Designing a minibinder against a Brevibacterium acetyltransferase

The target is a GNAT family acetyltransferase from Brevibacterium. Its binding site spans helices, strands and loops, with a hydrophobic patch bordered by glutamates and arginines.

Target sequence: MAQSHFIVRMTQNDWSRVRAIRLASLKDAPAAFGGSYERESQVDEAKWRERVETATTFMCVKQGHDIGFATFAVRDGCADLGGTWVHPAHRGHGAVDALINAVFTEAQRAGYAEIRLRVFEENQRAIGAYLRLGFRMTGEIDRLPDGREALYMVHTFG

The binder has 68 residues and faces this site with its beta strands and their connecting loops.

Starting sequence: KYRIKAEKDDYGYYVIFIYDENVKKKVLYILVAWKENGEWKFRAYRRRNRRFEEVEVEGFKFALELIR

Modelled complex:
């Protein structure tokens, strides 16, 4: 019996699961993401289906439960690791690594030599995980209108 | 005056964040250390103005001596 997690690529028909895990991430770590639970909870099905179609979401499933997700997108011509989150109760058991490796595989299959991400400076746990998984700081910092700073990191395949 | 937050993750990586106490939550250095085939490996970054630059581990040791 697999007591471990497995990774599933979401389709448009999985929009409700994607919505649910995204909202859970915003409730758990509102400071780590650019959206808000209140605002995103009001987004309708059609918009969620569009989001799932335009960016690839990977779901981590353990014992029938969705426990985390990661998103692959293309932004400004570059492969981008988007929203990444694992439920606190399931951290430290390889789920984030499996999710990010699924994104790496997707980016490589799409022909990208590297993948980028943006992470808020205060999200130290995430920065630490990205450094472990082979990301490096590009040095670039993005300052948001609210004064928060996001750090750019990159991982080169190969 | 600096503060240090250091953690060992579940994968054996040590991640060290060094802060300027005069500017709360603003990270000056980010360091990661891990063992590979019995040998310690390091990667370190220093904030310089509005950028992070990768630095040699030797330069990082100097910064650590400033904050104890």
């Amino acid at each position: 019996m697999a007591q471990s997690h497995f990774i599933v690529r979401m389709t448009q028909n999985d929009w409700s699961r994607v919505r649910a895990i995204r909202l859970a991430s915003l409730k758990d770590a509102p400071a780590a993401f650019g959206g808000s639970y209140e605002r995103e909870s009001q987004v309708d099905e059609a918009k969620w289906r569009e989001r799932v179609e335009t960016a690839t979401t990977f779901m981590c499933v353990k014992q029938g439960h969705d426990i985390g997700f990661a998103t692959f997108a293309v932004r400004d011509g570059c492969a981008d690791l988007g929203g990444t989150w694992v439920h606190p109760a399931h951290r430290g058991h390889g789920a984030v690594d499996a999710l990010i490796n699924a994104v790496f595989t997707e980016a490589q299959r799409a022909g990208y030599a590297e993948i980028r991400l943006r992470v808020f400076e205060e999200n130290q746990r995430a920065i630490g995980a990205y450094l472990r998984l082979g990301f490096r700081m590009t040095g670039e910092i993005d300052r948001l209108p609210d004064g928060r700073e996001a750090l750019y990191m990159v991982h080169t395949f190969g | 005056k600096y503060r240090i937050k250091a953690e060992k993750d579940d994968y054996g990586y040590y991640v060290i964040f060094i802060y300027d106490e005069n500017v709360k939550k603003k990270v000056l250095y980010i360091l990661v250390a891990w063992k590979e085939n019995g040998e310690w490996k390091f990667r370190a970054y220093r904030r310089r103005n509005r950028r992070f630059e990768e630095v040699e581990v030797e330069g990082f040791k100097f910064a650590l001596e400033l904050i104890r």

All structures and outcomes here are computed predictions, not laboratory measurements. Each mutant is built on, and compared with, the working design, meaning the best so far.

1. The first mutant has threonine in place of Val15 and alanine in place of Val32. Val15, on strand 2, rests against target Gly128, while Val32, on strand 3, has no steady partner. After these substitutions the binder is predicted to bind tighter, and both are kept. Thr15 retains the Gly128 contact and adds a backbone hydrogen bond with target Gln124, although binder Tyr19 loses its bond to that residue. Ala32 grazes target Leu131. Either the new bond or the smaller side chain could be responsible.

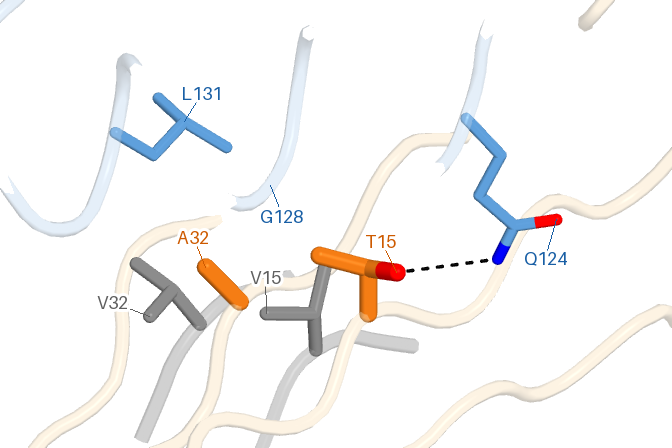
Threonine in place of Val15 and alanine in place of Val32, with old side chains gray, new ones orange, and target Gln124, Gly128 and Leu131 blue. Here and below, any dashes link polar atoms that lie close in one sampled model; a bond that most other predictions lack is treated as absent in the text.

2. Tyrosine goes in place of Lys26, a loop residue that forms a salt bridge with target Glu149 and lies near the like charge of target Arg143. The substitution is predicted to weaken binding greatly, so lysine stays. The model cannot place this mutant reliably, but a bulky neutral ring is plausibly a poor replacement for a flexible partner to the glutamate.

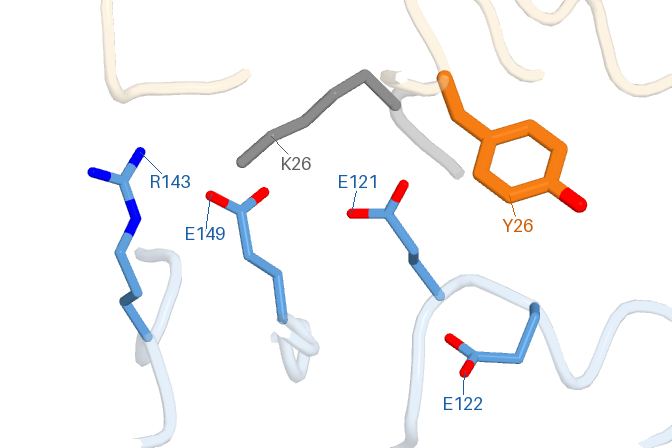
Tyrosine in place of Lys26, overlaid on the earlier pose, near target Glu121, Arg143 and Glu149.

3. This mutant has aspartate in place of Tyr11, which reaches from a loop to lie against target Arg132 and hydrogen bond to the backbone of target Gly94. It is expected to bind more weakly than the working design and is set aside. Asp11 only brushes target Gly92 and Gly94, probably because it has neither the reach of the ring nor its hydroxyl.

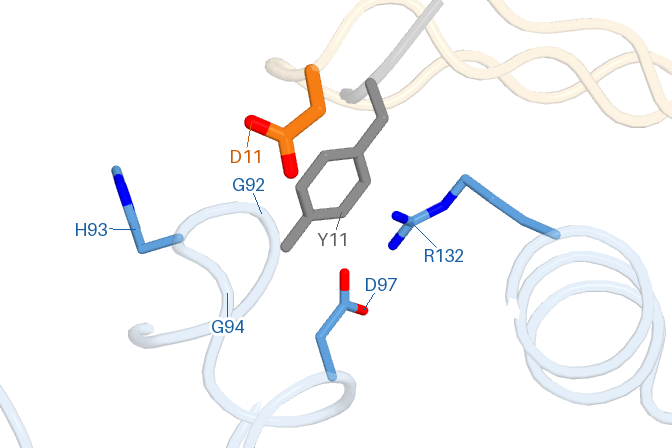
Aspartate in place of Tyr11, near target Gly92, Gly94 and Arg132.

4. Histidine goes in place of Arg47, on strand 4, which forms salt bridges with target Glu121 and Glu149. Predicted binding worsens, and arginine stays. His47 touches target Ile141 instead, while binder Tyr11, Lys26 and Val27 also lose contacts. Shorter and mostly uncharged, histidine seems unable to engage the acidic pair.

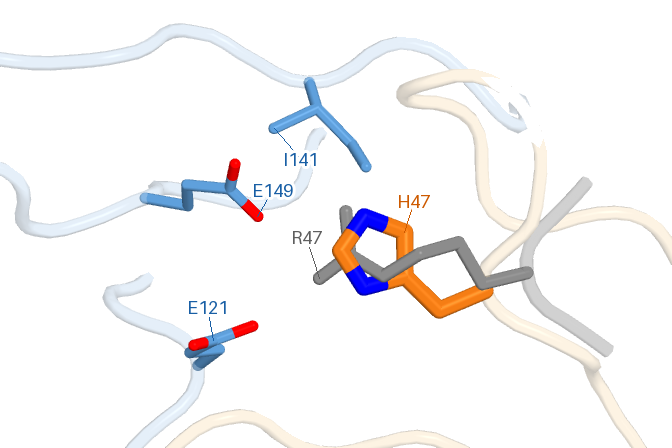
Histidine in place of Arg47, near target Glu121, Ile141 and Glu149.

5. Methionine in place of Ala6 comes with glutamate in place of Tyr13. Ala6, on strand 1, scarcely reaches target Gln124. Tyr13, on strand 2, lies against target Leu131 and Arg132 and hydrogen bonds to the Leu131 backbone. As modelled, this mutant binds far more loosely, and it is dropped. No dependable pose emerges. A carboxylate beside the leucine may be costly, or methionine may crowd the interface, but the two cannot be separated.

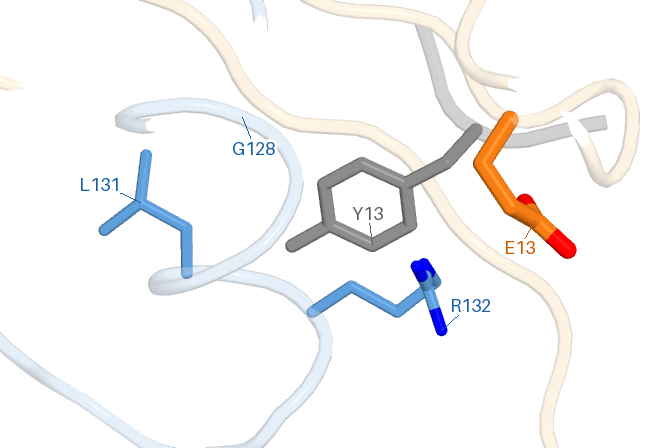
Glutamate in place of Tyr13, near target Gly128, Leu131 and Arg132.

6. Phenylalanine goes in place of Tyr45, on strand 4, which rests on target Met137 and hydrogen bonds to its backbone. The mutant is predicted to associate less readily than the working design, so tyrosine stays. Phe45 touches target Leu131 and Met137 without the hydrogen bond, and binder Arg43 loses contact with target Arg136. Since only a hydroxyl is removed, its bond probably helps anchor this strand.

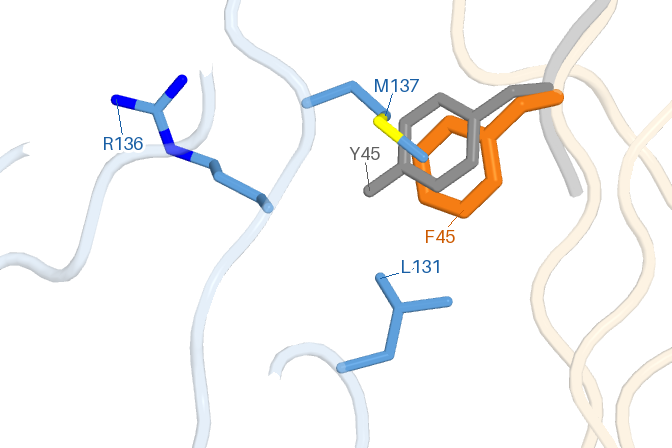
Phenylalanine in place of Tyr45, near target Leu131, Arg136 and Met137.

7. Alanine goes in place of Arg47, the partner of target Glu121 and Glu149. After this substitution the binder is expected to bind more loosely, and it is not kept. Ala47 makes no lasting contact, and binder Lys26, Val27 and Phe52 lose interactions too. As with histidine, the likely cost is the loss of salt bridges that also steady the neighbouring loop.

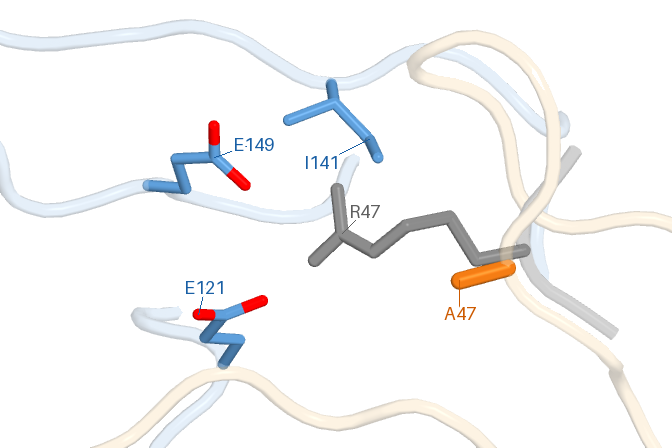
Alanine in place of Arg47, near target Glu121, Ile141 and Glu149.

8. This mutant has alanine in place of Val27, a loop residue that leans on target Glu121 and makes a backbone hydrogen bond with it. The substitution is predicted to strengthen binding and joins the working design. Ala27 gives up the packing but keeps the bond, and binder Tyr19 regains its hydrogen bond to target Gln124. A small side chain may sit more comfortably beside the charged glutamate than a branched, greasy one.

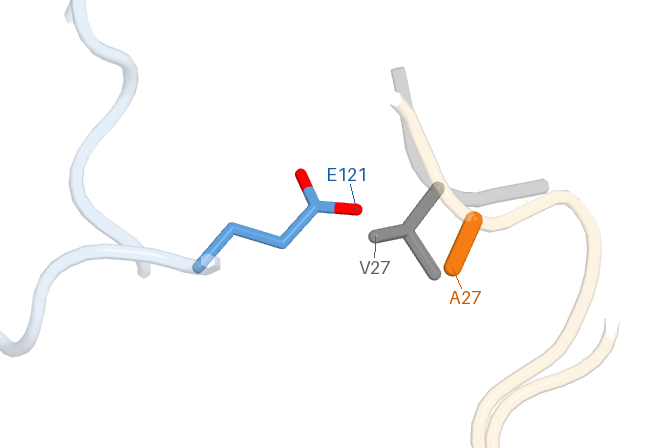
Alanine in place of Val27, near target Glu121.

9. Isoleucine goes in place of Tyr19, the strand 2 residue that hydrogen bonds to target Gln124. Weaker binding than the working design is expected, so tyrosine stays. Ile19 only skims Gln124, and binder Lys26 is no longer close to target Arg143. The missing hydroxyl may matter, but mutant 1 improved while losing the same bond, so that explanation is incomplete.

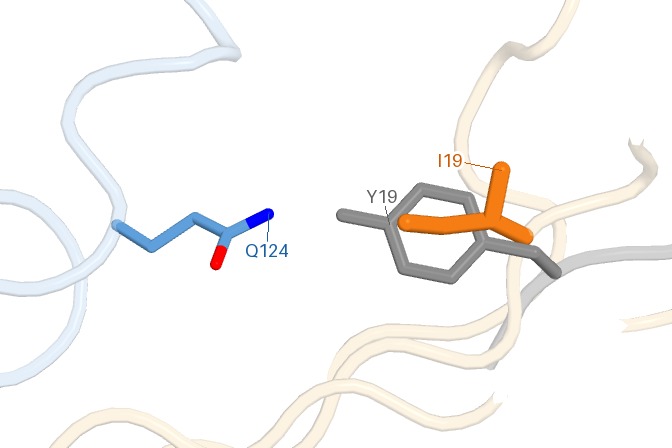
Isoleucine in place of Tyr19, near target Gln124.

10. Asparagine in place of Lys26 accompanies alanine in place of Arg47. Both original residues form salt bridges with target Glu149, and Arg47 also pairs with target Glu121. Computed binding worsens sharply, and neither change is kept. The pose is too uncertain to read. The drop exceeds that for Ala47 alone on an earlier working design, suggesting that both positive charges contribute.

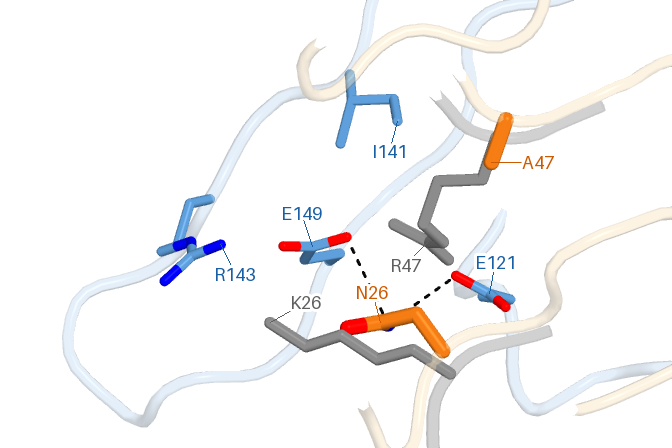
Asparagine in place of Lys26 and alanine in place of Arg47, near target Glu121, Arg143 and Glu149.

11. Here phenylalanine in place of Tyr45 comes with aspartate in place of Glu54. Tyr45 touches target Met137 and bonds to its backbone, while Glu54, on strand 5, has no regular target partner. This mutant is modelled as binding much more loosely and is discarded. Phe45 meets target Leu131, Arg136 and Met137 but again lacks the hydrogen bond, and Asp54 finds no partner. The lost bond probably contributes, although the contacts do not explain why the penalty exceeds that of mutant 6.

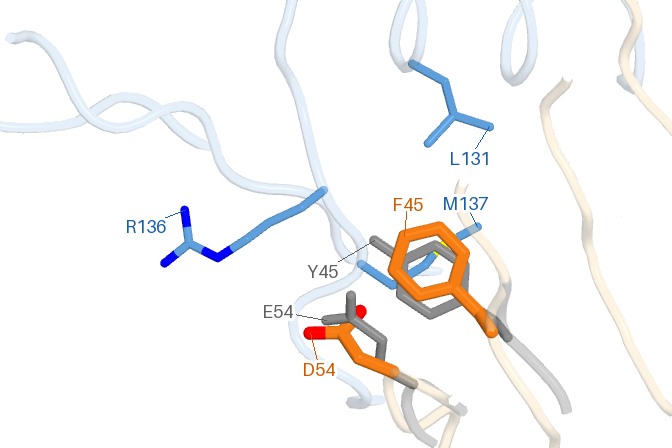
Phenylalanine in place of Tyr45 and aspartate in place of Glu54, with target Leu131, Arg136 and Met137.

12. Serine goes in place of Asp10, a loop residue touching target Gly92, and glutamine in place of Ile30, which meets target Met137 from strand 3. The mutant is predicted to associate far less readily, leaving the working design unchanged. It has no trustworthy pose. A polar amide may suit the hydrophobic patch poorly, though the loop substitution could share the blame.

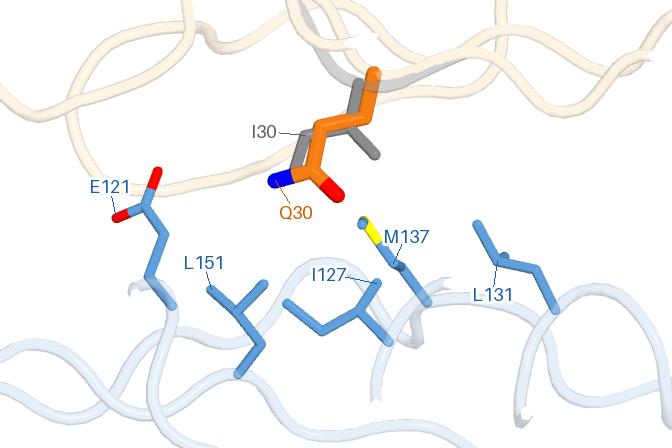
Glutamine in place of Ile30, near target Ile127, Leu131, Met137 and Leu151.

13. Valine goes in place of Tyr13, which contacts target Leu131 and Arg132 and bonds to the Leu131 backbone. After this substitution the binder is predicted to bind tighter, and valine is carried forward. Val13 sits against target Gly128 and Arg132. Binder Lys5 and Glu7 now reach target Gln124, and binder Asp10 meets target Arg91. In exchange, binder Asp9 loses its salt bridge with Arg132, Thr15 its packing on Gly128, and Tyr19 its bond to Gln124. The smaller side chain may let the sheet settle better against the target helix.

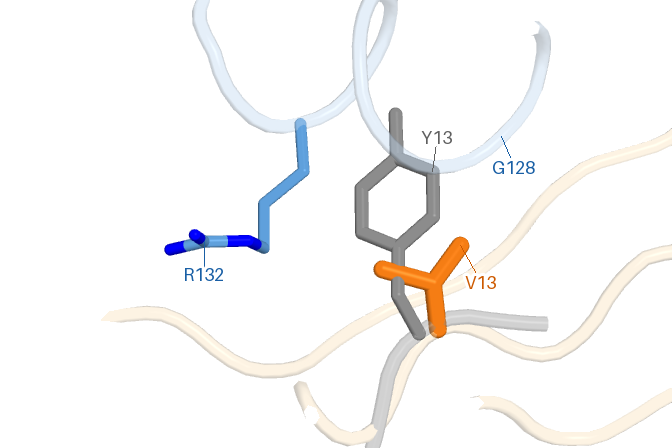
Valine in place of Tyr13, with the old binder overlaid on the new pose, near target Gly128 and Arg132.

14. This mutant has arginine in place of Phe17 and serine in place of Lys26. Phe17, on strand 2, lies against target Gln124 and Ile127, and Lys26 pairs with target Glu149. The substitutions are predicted to weaken binding and are not kept. Arg17 leaves Ile127 and gains a salt bridge with target Glu121 and a hydrogen bond to its backbone, while binder Arg47 loses its own bridge there. Ser26 hydrogen bonds to Glu149. The new polar contacts apparently fail to repay the packing and charge pairing they replace.

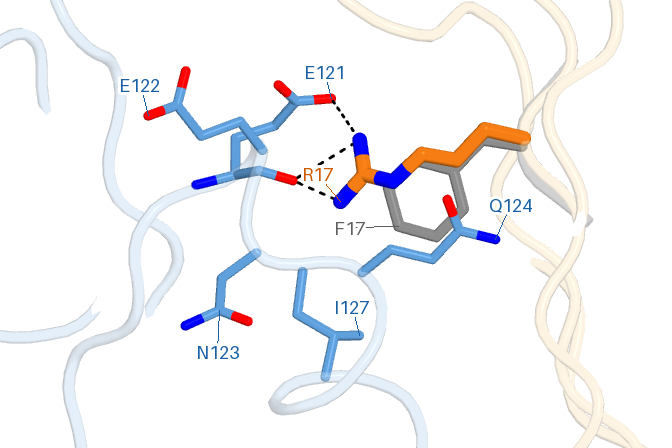
Arginine in place of Phe17, near target Glu121, Gln124 and Ile127.

15. Isoleucine goes in place of Ala32, which lightly touches target Leu131 from strand 3. Much weaker binding than the working design is expected, so alanine stays. Ile32 presses against target Leu131 and Arg132. Binder Val13 loses target Gly128, and binder Asp10 and Tyr11 trade target Arg91 for other contacts, while Asp9 regains its salt bridge. The added bulk probably props the sheet away from its preferred position.

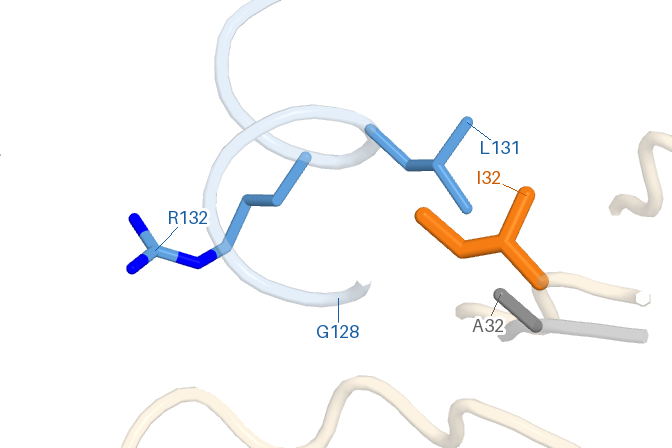
Isoleucine in place of Ala32, near target Gly128, Leu131 and Arg132.

16. Arginine in place of Phe17 now comes with lysine in place of Arg43. Phe17 touches target Gln124 and Ile127, while Arg43, on strand 4, touches target Leu131 and the like-charged Arg136. Predicted binding worsens greatly, and both changes are dropped. Arg17 keeps only Gln124 and Lys43 only Leu131, and binder Lys5, Glu7 and Thr15 lose interactions with Gln124. Both Arg17 mutants lose Ile127, which suggests a role for the ring, although neither isolates it.

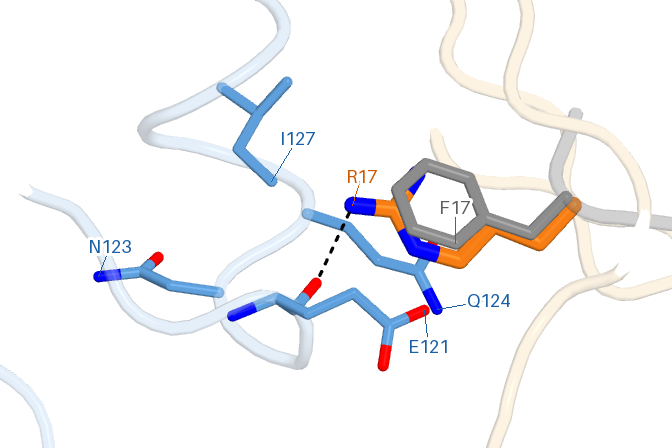
Arginine in place of Phe17, near target Glu121, Asn123, Gln124 and Ile127.

17. Glycine goes in place of Lys26, the partner of target Glu149, and aspartate in place of Ala27, which has a backbone hydrogen bond with target Glu121. As modelled, the mutant binds far more loosely, and it is set aside. Neither new residue holds a steady contact. Binder Ile30 loses target Met137, although contacts appear elsewhere, including binder Leu28 with Glu121. Removing a positive charge and adding a negative one may repel the loop from the glutamates, and glycine may also loosen it.

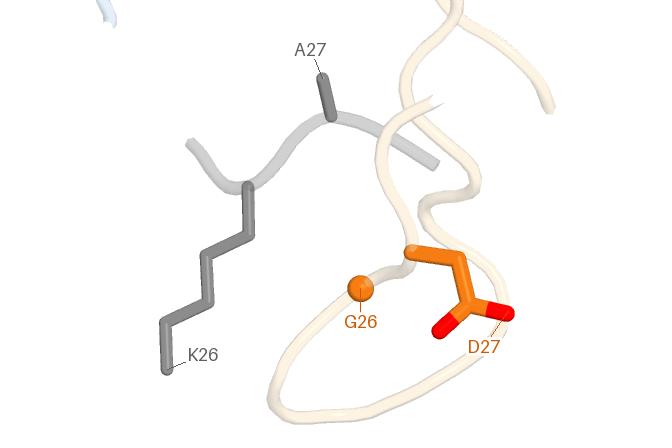
Glycine in place of Lys26 and aspartate in place of Ala27, with the old binder overlaid on the new pose.

The best design overall is mutant 13, which carries valine in place of Tyr13, threonine in place of Val15, and alanine in place of both Val27 and Val32. It is predicted to bind far better than the starting design, with a confidently modelled interface.

Final sequence: KYRIKAEKDDYGVYTIFIYDENVKKKALYILAAWKENGEWKFRAYRRRNRRFEEVEVEGFKFALELIR

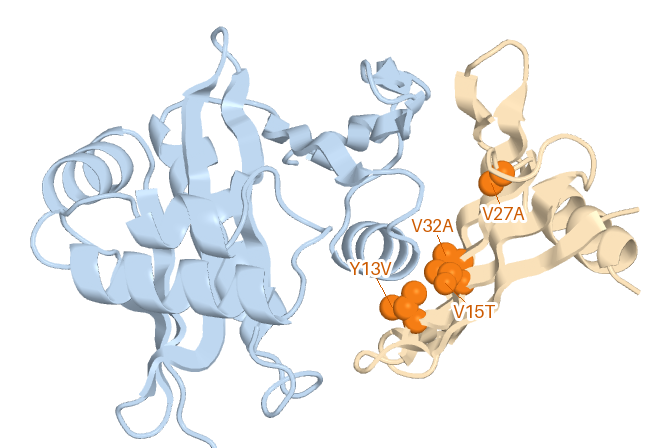
The whole final complex, with the target pale blue, the binder pale orange, and side chains that differ from the start as orange spheres.

Against this target, the predictions favor long, positive side chains at binder positions 26 and 47, facing the acidic patch of target Glu121 and Glu149. They also favor tyrosine at positions 11 and 45, where a ring packs and a hydroxyl can reach the target backbone. Binder Phe17, Ile30 and Phe52 cover the hydrophobic surface formed by target Ile127, Met137, Ile141 and Leu151. Nonpolar residues appear to suit these positions, although 17 and 30 change only in paired substitutions and 52 is untested.

Elsewhere the predictions favor modest size: valine at 13 and alanine at 32 against the target helix, and alanine at 27 beside target Glu121. Threonine at 15 offers hydrogen bonding to target Gln124, though its benefit is not isolated. The changes to avoid are bulk at 32, loss of either tyrosine's hydrogen bond, removal of positive charge near the glutamates, and probably polar side chains over the hydrophobic patch. Added contacts alone do not assure better predicted binding, because a substitution can shift the rest of the interface.